# Tuning a minibinder against a Legionella DUF2845 protein

The target is a DUF2845 domain-containing protein from Legionella.

Target sequence: MKRLMMLAGLLMALSPMAVQAMRCQQSLVYEGDTKFAVLKKCGEPLAKEIREDRQLLLDAWGNPVGESIRQIEVWTYQNSPNEFVYELTFENGRVKSIDASRH

Starting minibinder sequence: SVDELIKAQHRLDQEVIAAKGDSAKYKKYLVEAEDQIVAVKDAIEKVEKALEEAEHSDHAKIIELEDRLKTLEDILFDLQFMRIWIKEKLAAQ

Structure prediction before any mutation:
């Protein structure tokens, strides 16, 4: 589950459908942010992994109709050993997912 | 091709991040980013035209073209932020 909202206001604390985000000091990283937006907000990650991924394109009935080719990169952030470890997955240079886990 | 544009954008991302304040590299990479933006915008125009011309019943073609368009738009957005990043780094020197 990639739902983490820091004290964005009382209203955000009440939402079970909170936007998936990673907190960096006074900034939040959201899905759709570019690598350069993340670097500006959060600085260098602890680790990076890079791969190319191929995914089948399917029609409404689940039949393959082609392939999508994407550059996938995963960045890891953690402020301290007792805080969440964040893994940001970039697809074609934009945050596709944010995965948070505890140590 | 779209594959070539994806790989070019990804490689340039890595190079820009690795430049670490080197003004000569940033100036070179700014030119490369602007060239890629032109190429990606041209590719977007071609895909948009192909979508307009596609038969509405050709679902497979439309799905493929829409995926291609989404990919190109993601790349364009990243390149535009990269250009801003490079210009800010150059201005700070």
């Amino acid at each position: 589950m990639k739902r983490l909202m820091m004290l964005a206001g009382l209203l955000m604390a009440l939402s079970p459908m909170a936007v998936q985000a990673m907190r960096c000091q006074q900034s939040l990283v959201y899905e759709g942010d570019t690598k350069f937006a993340v670097l500006k907000k959060c600085g260098e990650p602890l680790a990076k992994e890079i791969r190319e991924d191929r995914q089948l394109l399917l029609d409404a009935w689940g039949n393959p109709v082609g392939e999508s080719i994407r550059q996938i990169e995963v960045w890891t952030y953690q402020n301290s050993p007792n805080e969440f470890v964040y893994e940001l997955t970039f697809e074609n240079g934009r945050v596709k997912s944010i995965d948070a886990s505890r140590h | 091709s779209v594959d070539e544009l994806i790989k070019a954008q990804h490689r340039l991302d890595q190079e820009v991040i690795a430049a670490k304040g080197d003004s000569a590299k940033y100036k070179k990479y700014l030119v490369e980013a602007e060239d890629q933006i032109v190429a990606v915008k041209d590719a977007i125009e071609k895909v948009e035209k192909a979508l307009e011309e596609a038969e509405h019943s050709d679902h497979a073609k439309i799905i493929e073209l829409e995926d291609r368009l989404k990919t190109l738009e993601d790349i364009l957005f990243d390149l535009q932020f990269m250009r801003i990043w490079i210009k800010e780094k150059l201005a700070a020197q």

All structures and binding outcomes described here are computed, and none is measured.

## Trial 1

What happens with I63→F + D67→Y, both on the starting binder's helix 3?

Prediction: A large loss. Originally, I63 rests against target D59 and V65, while D67 touches target L57 and hydrogen-bonds to S68. The variant cannot be placed reliably on the target, so its contacts are unknown. Two added rings may be too bulky together, or the hydrogen bond may matter. The starting design remains the current lead.

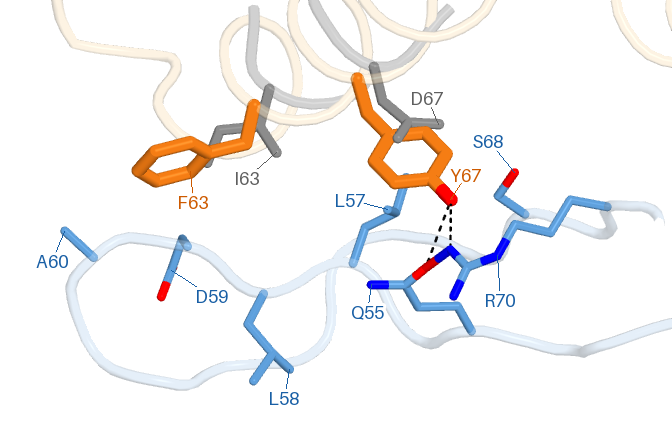
D67→Y + I63→F near target L57, D59 and S68, with old side chains gray, new ones orange and target residues blue. These views use one predicted model apiece and draw its polar contacts as dashes; the description keeps to bonds found in a majority of the models.

## Trial 2

How does Q14→D + I17→V fare on helix 1?

Prediction: It ranks lower than the current lead. Q14 only grazes target I50, whereas D14 puts a negative charge near target E73. The shorter V17 keeps the contacts with target F36 and L39 but loses W75. Charge repulsion and reduced packing could both contribute.

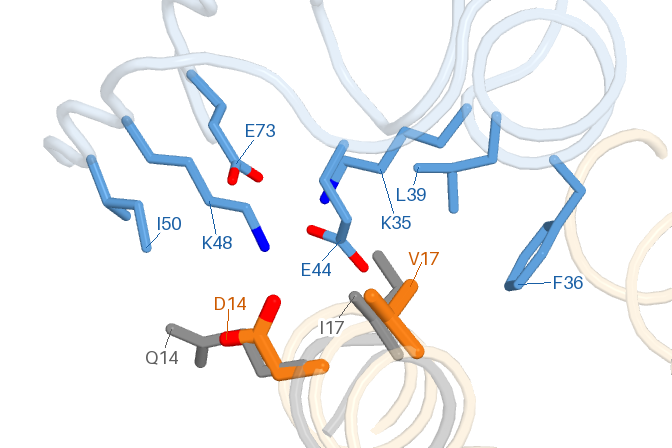
I17→V + Q14→D beside target F36, L39, I50 and E73.

## Trial 3

What follows when E64→V + D78→N removes two negative charges from helix 3?

Prediction: The modelled interaction gets much stronger. E64 hardly reaches target L57, but V64 settles against target V65. N78 touches target F36, as D78 does. A new hydrophobic contact and a neutral amide beside an aromatic ring are both plausible benefits, though their effects cannot be separated. This variant becomes the current lead.

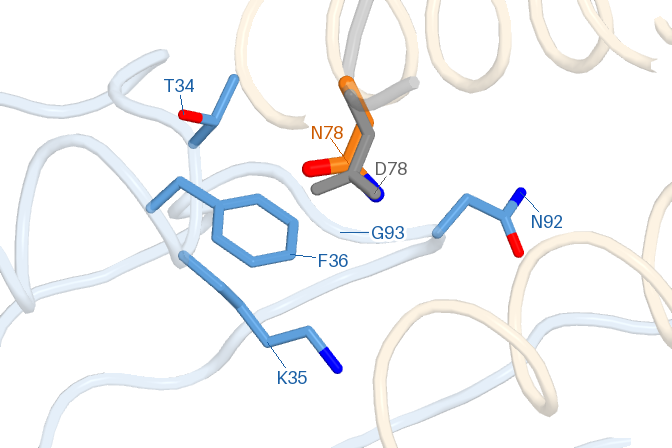
D78→N with target F36, N92 and G93.

## Trial 4

Does D3→I + A60→L, adding hydrophobic side chains to helices 1 and 3, help or hurt?

Prediction: It is expected to hurt. I3 packs against target I69, which D3 only brushes, and L60 meets target V65 just as alanine does. These contacts do not explain the loss.

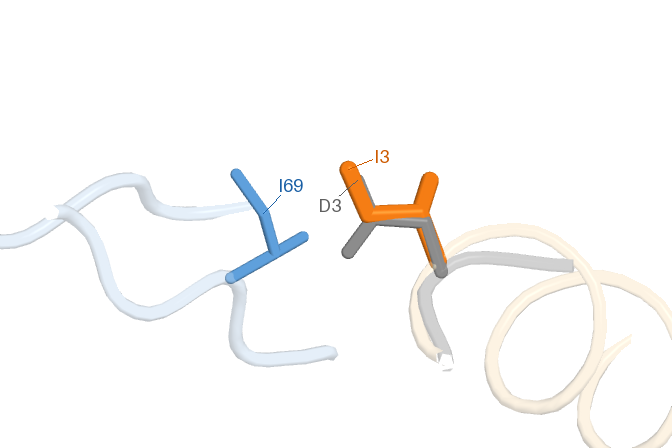
D3→I next to target I69.

## Trial 5

What does N78→Y + M82→G do on helix 3?

Prediction: The design ranks far lower. Both original residues touch target F36. Y78 spreads across target T34, K35, F36 and G93, while G82 scarcely reaches F36. Binder D13 and I17 also lose F36, and D13 lies near the like-charged target E73, although binder H10 gains target I50. Poorer coverage of the F36 ring may outweigh the added contacts, and glycine may loosen the helix.

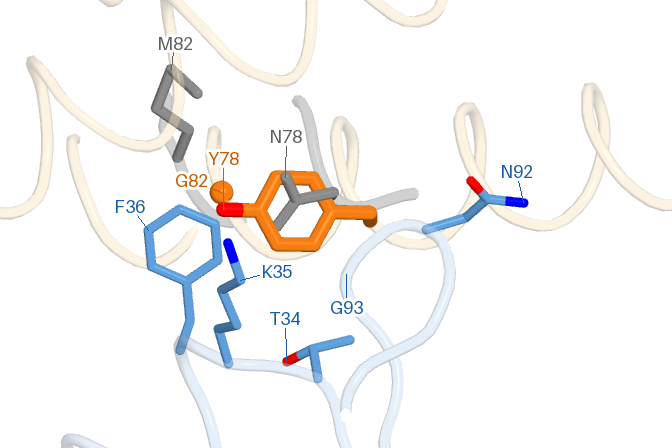
N78→Y + M82→G around target T34, K35, F36 and G93.

## Trial 6

How does the binder respond to M82→K + W85→F, late in helix 3?

Prediction: The modelled interaction gets weaker. K82 keeps methionine's contact with target F36. F85 retains target F36 and L39 but lacks tryptophan's reach to K40. Elsewhere, binder H10 gains target I50, but like charges draw together: binder D3 with target E52, and binder K70 with target R70. The smaller ring or these repulsions may be responsible.

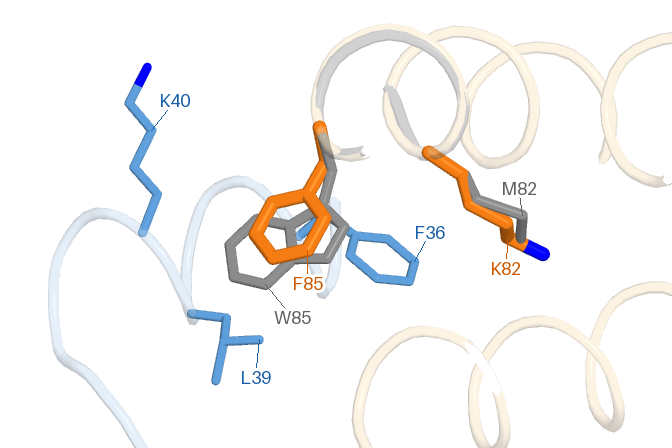
W85→F + M82→K beside target F36, L39 and K40.

## Trial 7

Where does Q14→Y + V64→H, spanning helices 1 and 3, rank?

Prediction: Lower than the current lead. Y14 turns a marginal contact with target I50 into packing against I50 and E73, with a hydrogen bond to E73. H64, however, gives up target V65 and only skims L57 and E67. Losing valine's hydrophobic contact may cost more than tyrosine supplies.

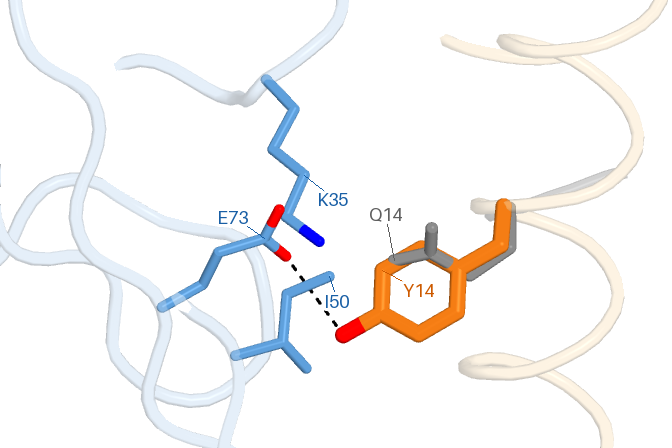
Q14→Y with target K35, I50 and E73.

## Trial 8

What is the effect of I17→R + D74→P, on helices 1 and 3?

Prediction: The pair is expected to be very damaging. In the current lead, I17 nestles among target F36, L39 and W75, and D74 forms a salt bridge with target R94. No dependable arrangement emerges for the variant. Arginine probably suits that hydrophobic patch poorly, while proline removes the acid and may distort helix 3.

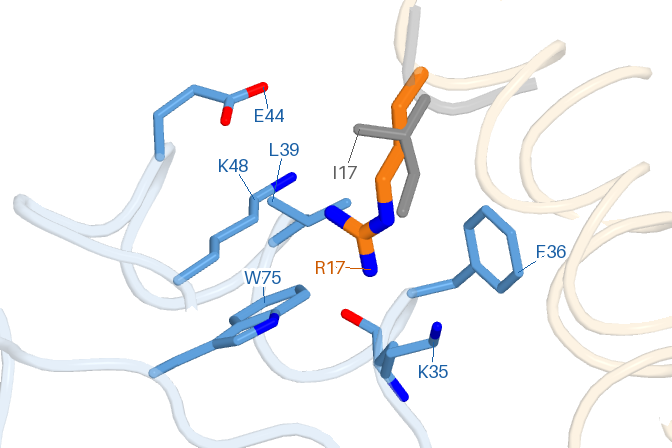
I17→R, overlaid on the earlier design's pose, near target F36, L39 and W75.

## Trial 9

Does I63→M + F81→H on helix 3 change the ranking?

Prediction: It stays about level. M63 adds target L58 to the existing D59 and V65 contacts. H81 keeps target T34 but loses A37, and binder V64 slips off target V65. Small gains and losses may cancel. Neither mutation is carried forward.

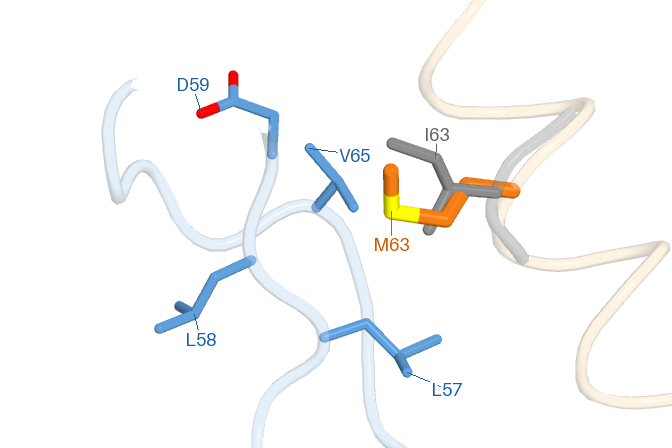
I63→M beside target L57, L58, D59 and V65.

## Trial 10

What if F81→D + M82→K puts two charged residues on helix 3?

Prediction: The pair is tolerated, and the current lead stays. D81 loses phenylalanine's contact with target A37 but still touches T34, now with a hydrogen bond. K82 lies against target F36, perhaps using its carbon chain as methionine does. Binder H10 gains target I50, while binder V64 loses target V65. Since K82 is accommodated here, W85→F becomes the likelier cause of the loss in trial 6.

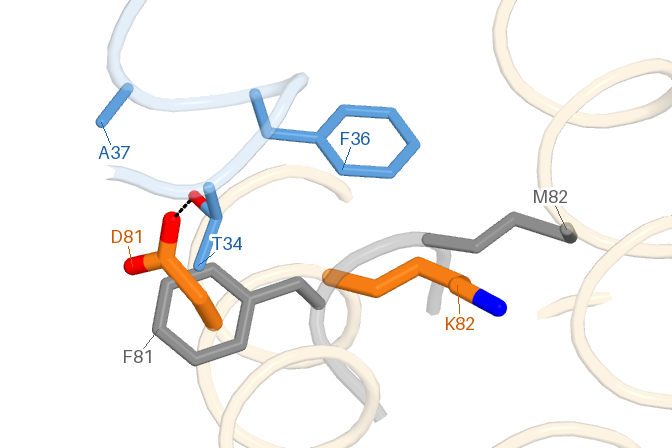
F81→D + M82→K with target T34, F36 and A37.

## Trial 11

How do the helix 3 neighbours D74→Y + I75→L perform?

Prediction: They rank far lower. Y74 still touches target R94 and adds N92, but the salt bridge to R94 disappears. Neither I75 nor L75 holds a steady target contact. Binder H10 gains target I50, and binder D13 sits near the negative target E73. The lost charge pair is a likely cause, though an indirect effect of L75 remains possible.

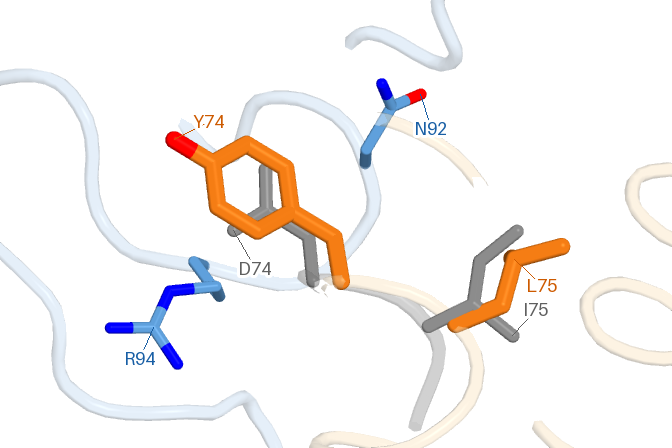
D74→Y + I75→L near target N92 and R94.

## Trial 12

What comes of I6→V + K7→R, early in helix 1?

Prediction: A gain. Binder position 6 switches from target Q71 to I69. Where K7 hardly meets target E52, R7 forms a salt bridge with it and also leans on I69. Binder N78 gains a hydrogen bond to the backbone of target N92. Arginine's longer reach and broad charged tip may suit this site, though V6 could share the credit. Both mutations join the current lead.

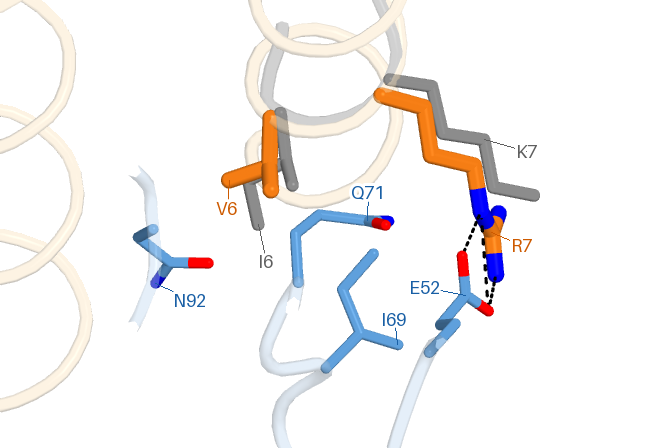
I6→V + K7→R beside target E52, I69 and Q71.

## Trial 13

What happens when R7→L + H10→L makes helix 1 more hydrophobic?

Prediction: The modelled interaction gets much weaker. L7 loses the salt bridge to target E52 and the I69 contact. L10 touches target I50 and Q71 but cannot reproduce histidine's hydrogen bonds to Q71 and E73. Among other shifts, binder N78 loses its bond to target N92, and binder W85 leaves target K40. These target strands appear to favor polar partners that packing alone cannot replace.

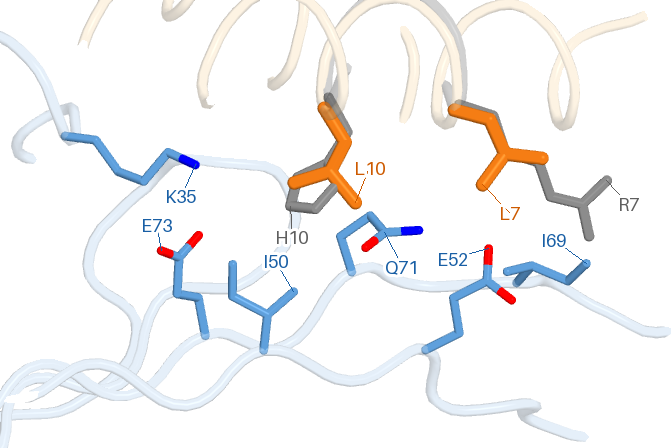
H10→L + R7→L with target I50, E52, Q71 and E73.

## Trial 14

How does I63→Y + T71→S on helix 3 compare with the current lead?

Prediction: It ranks about the same and is not kept. Y63 retains target D59 and trades V65 for L58. S71, like T71, only brushes target R70 and N92. Binder N78 loses its hydrogen bond to target N92 and its packing against G93, which suggests that neither is essential.

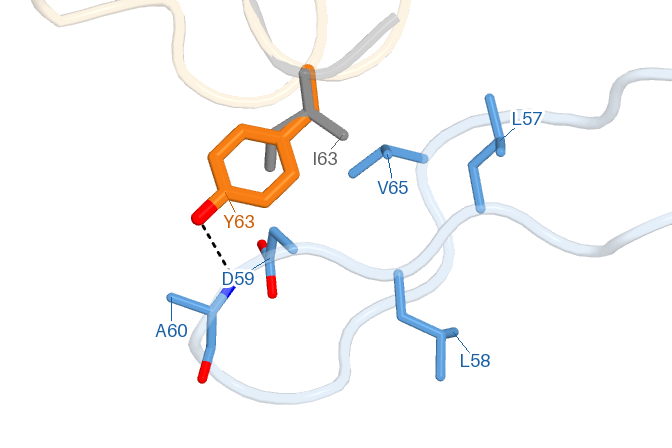
I63→Y near target L58, D59 and V65.

## Trial 15

What do the conservative mutations V16→L + I75→V do on helices 1 and 3?

Prediction: They bring a large loss. L16 touches target F36 as valine does, and V75 gives up only a faint contact with target N92. Farther away, binder V6 and R7 lose target I69, and binder W85 loses target L39. The local contacts explain little, but altered side-chain sizes might shift how the helices sit.

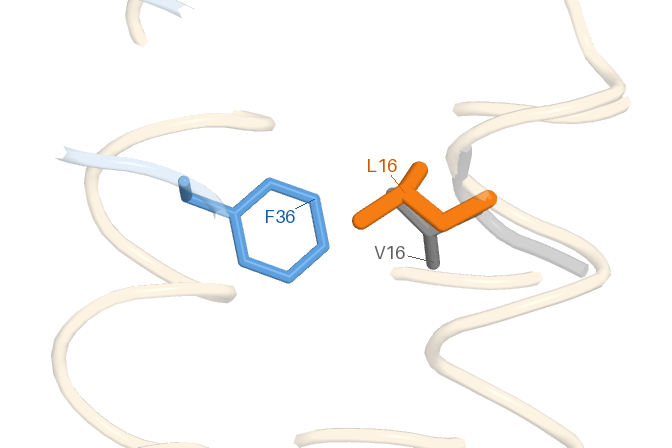
V16→L next to target F36.

## Trial 16

What about I63→Y + W85→D, toward opposite ends of helix 3?

Prediction: This is expected to hurt badly. Y63 keeps target V65 and swaps D59 for L57. W85 covers target F36, L39 and K40, whereas D85 merely grazes F36. Binder V6 and R7 also lose target I69, and binder D74 nears the like-charged target E91. Because Y63 is tolerated in trial 14, replacing tryptophan's broad ring with a small acid is the likelier cause.

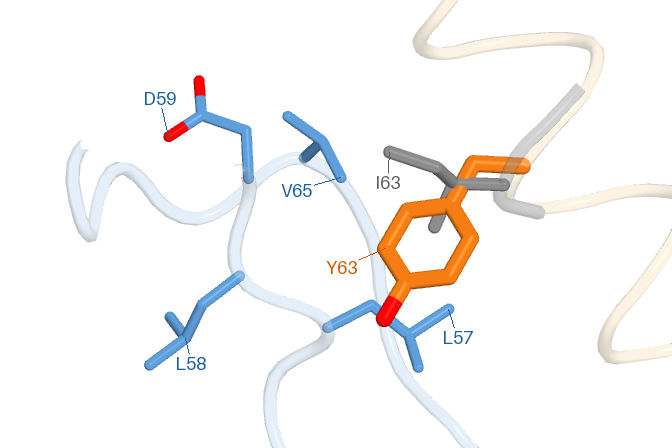
I63→Y with target L57, D59 and V65.

## Trial 17

How does D3→Y + I63→W fare, with new rings on helices 1 and 3?

Prediction: It ranks far lower. Y3 keeps the contact with target I69 and adds a hydrogen bond to the backbone of E67, but binder V6 and R7 both lose I69. W63 leaves target D59 and V65 and scarcely meets L58. Tyrosine may displace its neighbours, or tryptophan may be too large for its site.

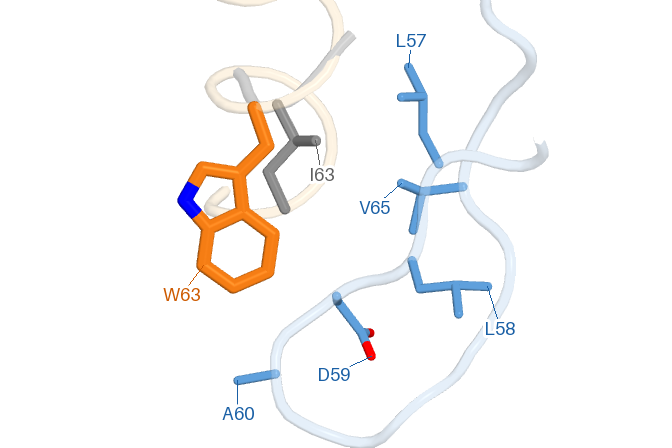
I63→W beside target L58, D59 and V65.

## Trial 18

What results from D13→V + R68→D, on helices 1 and 3?

Prediction: A large loss. V13 keeps the contact with target F36 and removes a like charge near E73, but gives up the salt bridge to K35. Binder position 68 has no steady target contact before or after. Binder R7 loses target I69, and binder N78 loses its bond to target N92. The missing bridge may explain this, though the charge reversal could also unsettle the binder.

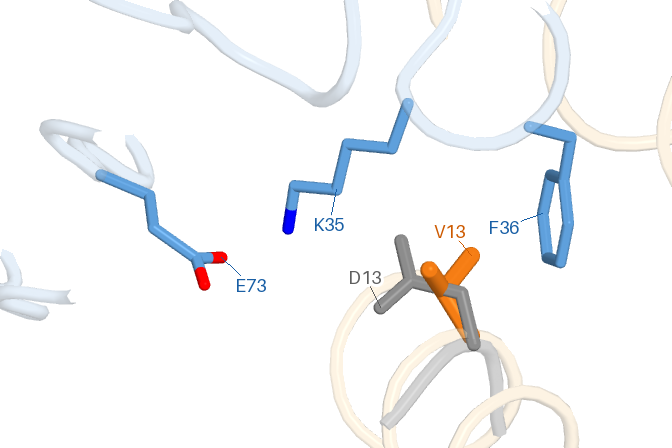
D13→V with target K35, F36 and E73.

## The best design and what the target favors

The best design comes from trial 12. It carries I6→V + K7→R + E64→V + D78→N and ranks far higher than the start, with a confidently predicted interface.

Final sequence: SVDELVRAQHRLDQEVIAAKGDSAKYKKYLVEAEDQIVAVKDAIEKVEKALEEAEHSDHAKIIVLEDRLKTLEDILFNLQFMRIWIKEKLAAQ

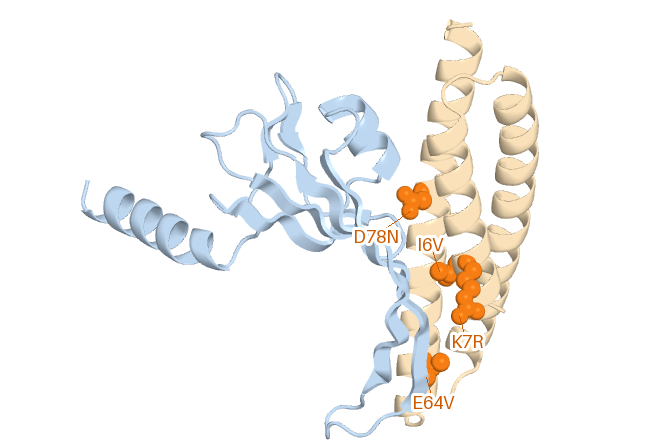
The whole final complex, with the target pale blue, the binder pale orange and side chains that differ from the start as orange spheres.

The predictions favor hydrophobic cover over the target helix bearing F36 and L39, supplied by binder V16, I17, M82 and the large ring of W85. They also favor complementary charges: binder R7 with target E52, D13 with target K35, and D74 with target R94. Binder K20 and E88 pair with target E44 and K40, respectively, but are never varied.

Elsewhere, the favored design uses H10 to hydrogen-bond with target Q71 and E73, D67 to engage target S68 and R70, and a neutral N78 against the target backbone at N92 and G93. Small hydrophobic residues at binder positions 6 and 64 meet target I69 and V65. Binder positions 63, 81 and 82 accept some variety.

Because mutations come in pairs, these single-position preferences are inferences. Overall, the predictions argue against removing salt bridges, shrinking binder I17 or W85, adding an acid near target E73, or putting glycine or proline in helix 3. Even conservative swaps at binder positions 16 and 75 call for caution, as does bulk that adds contacts at the expense of existing ones.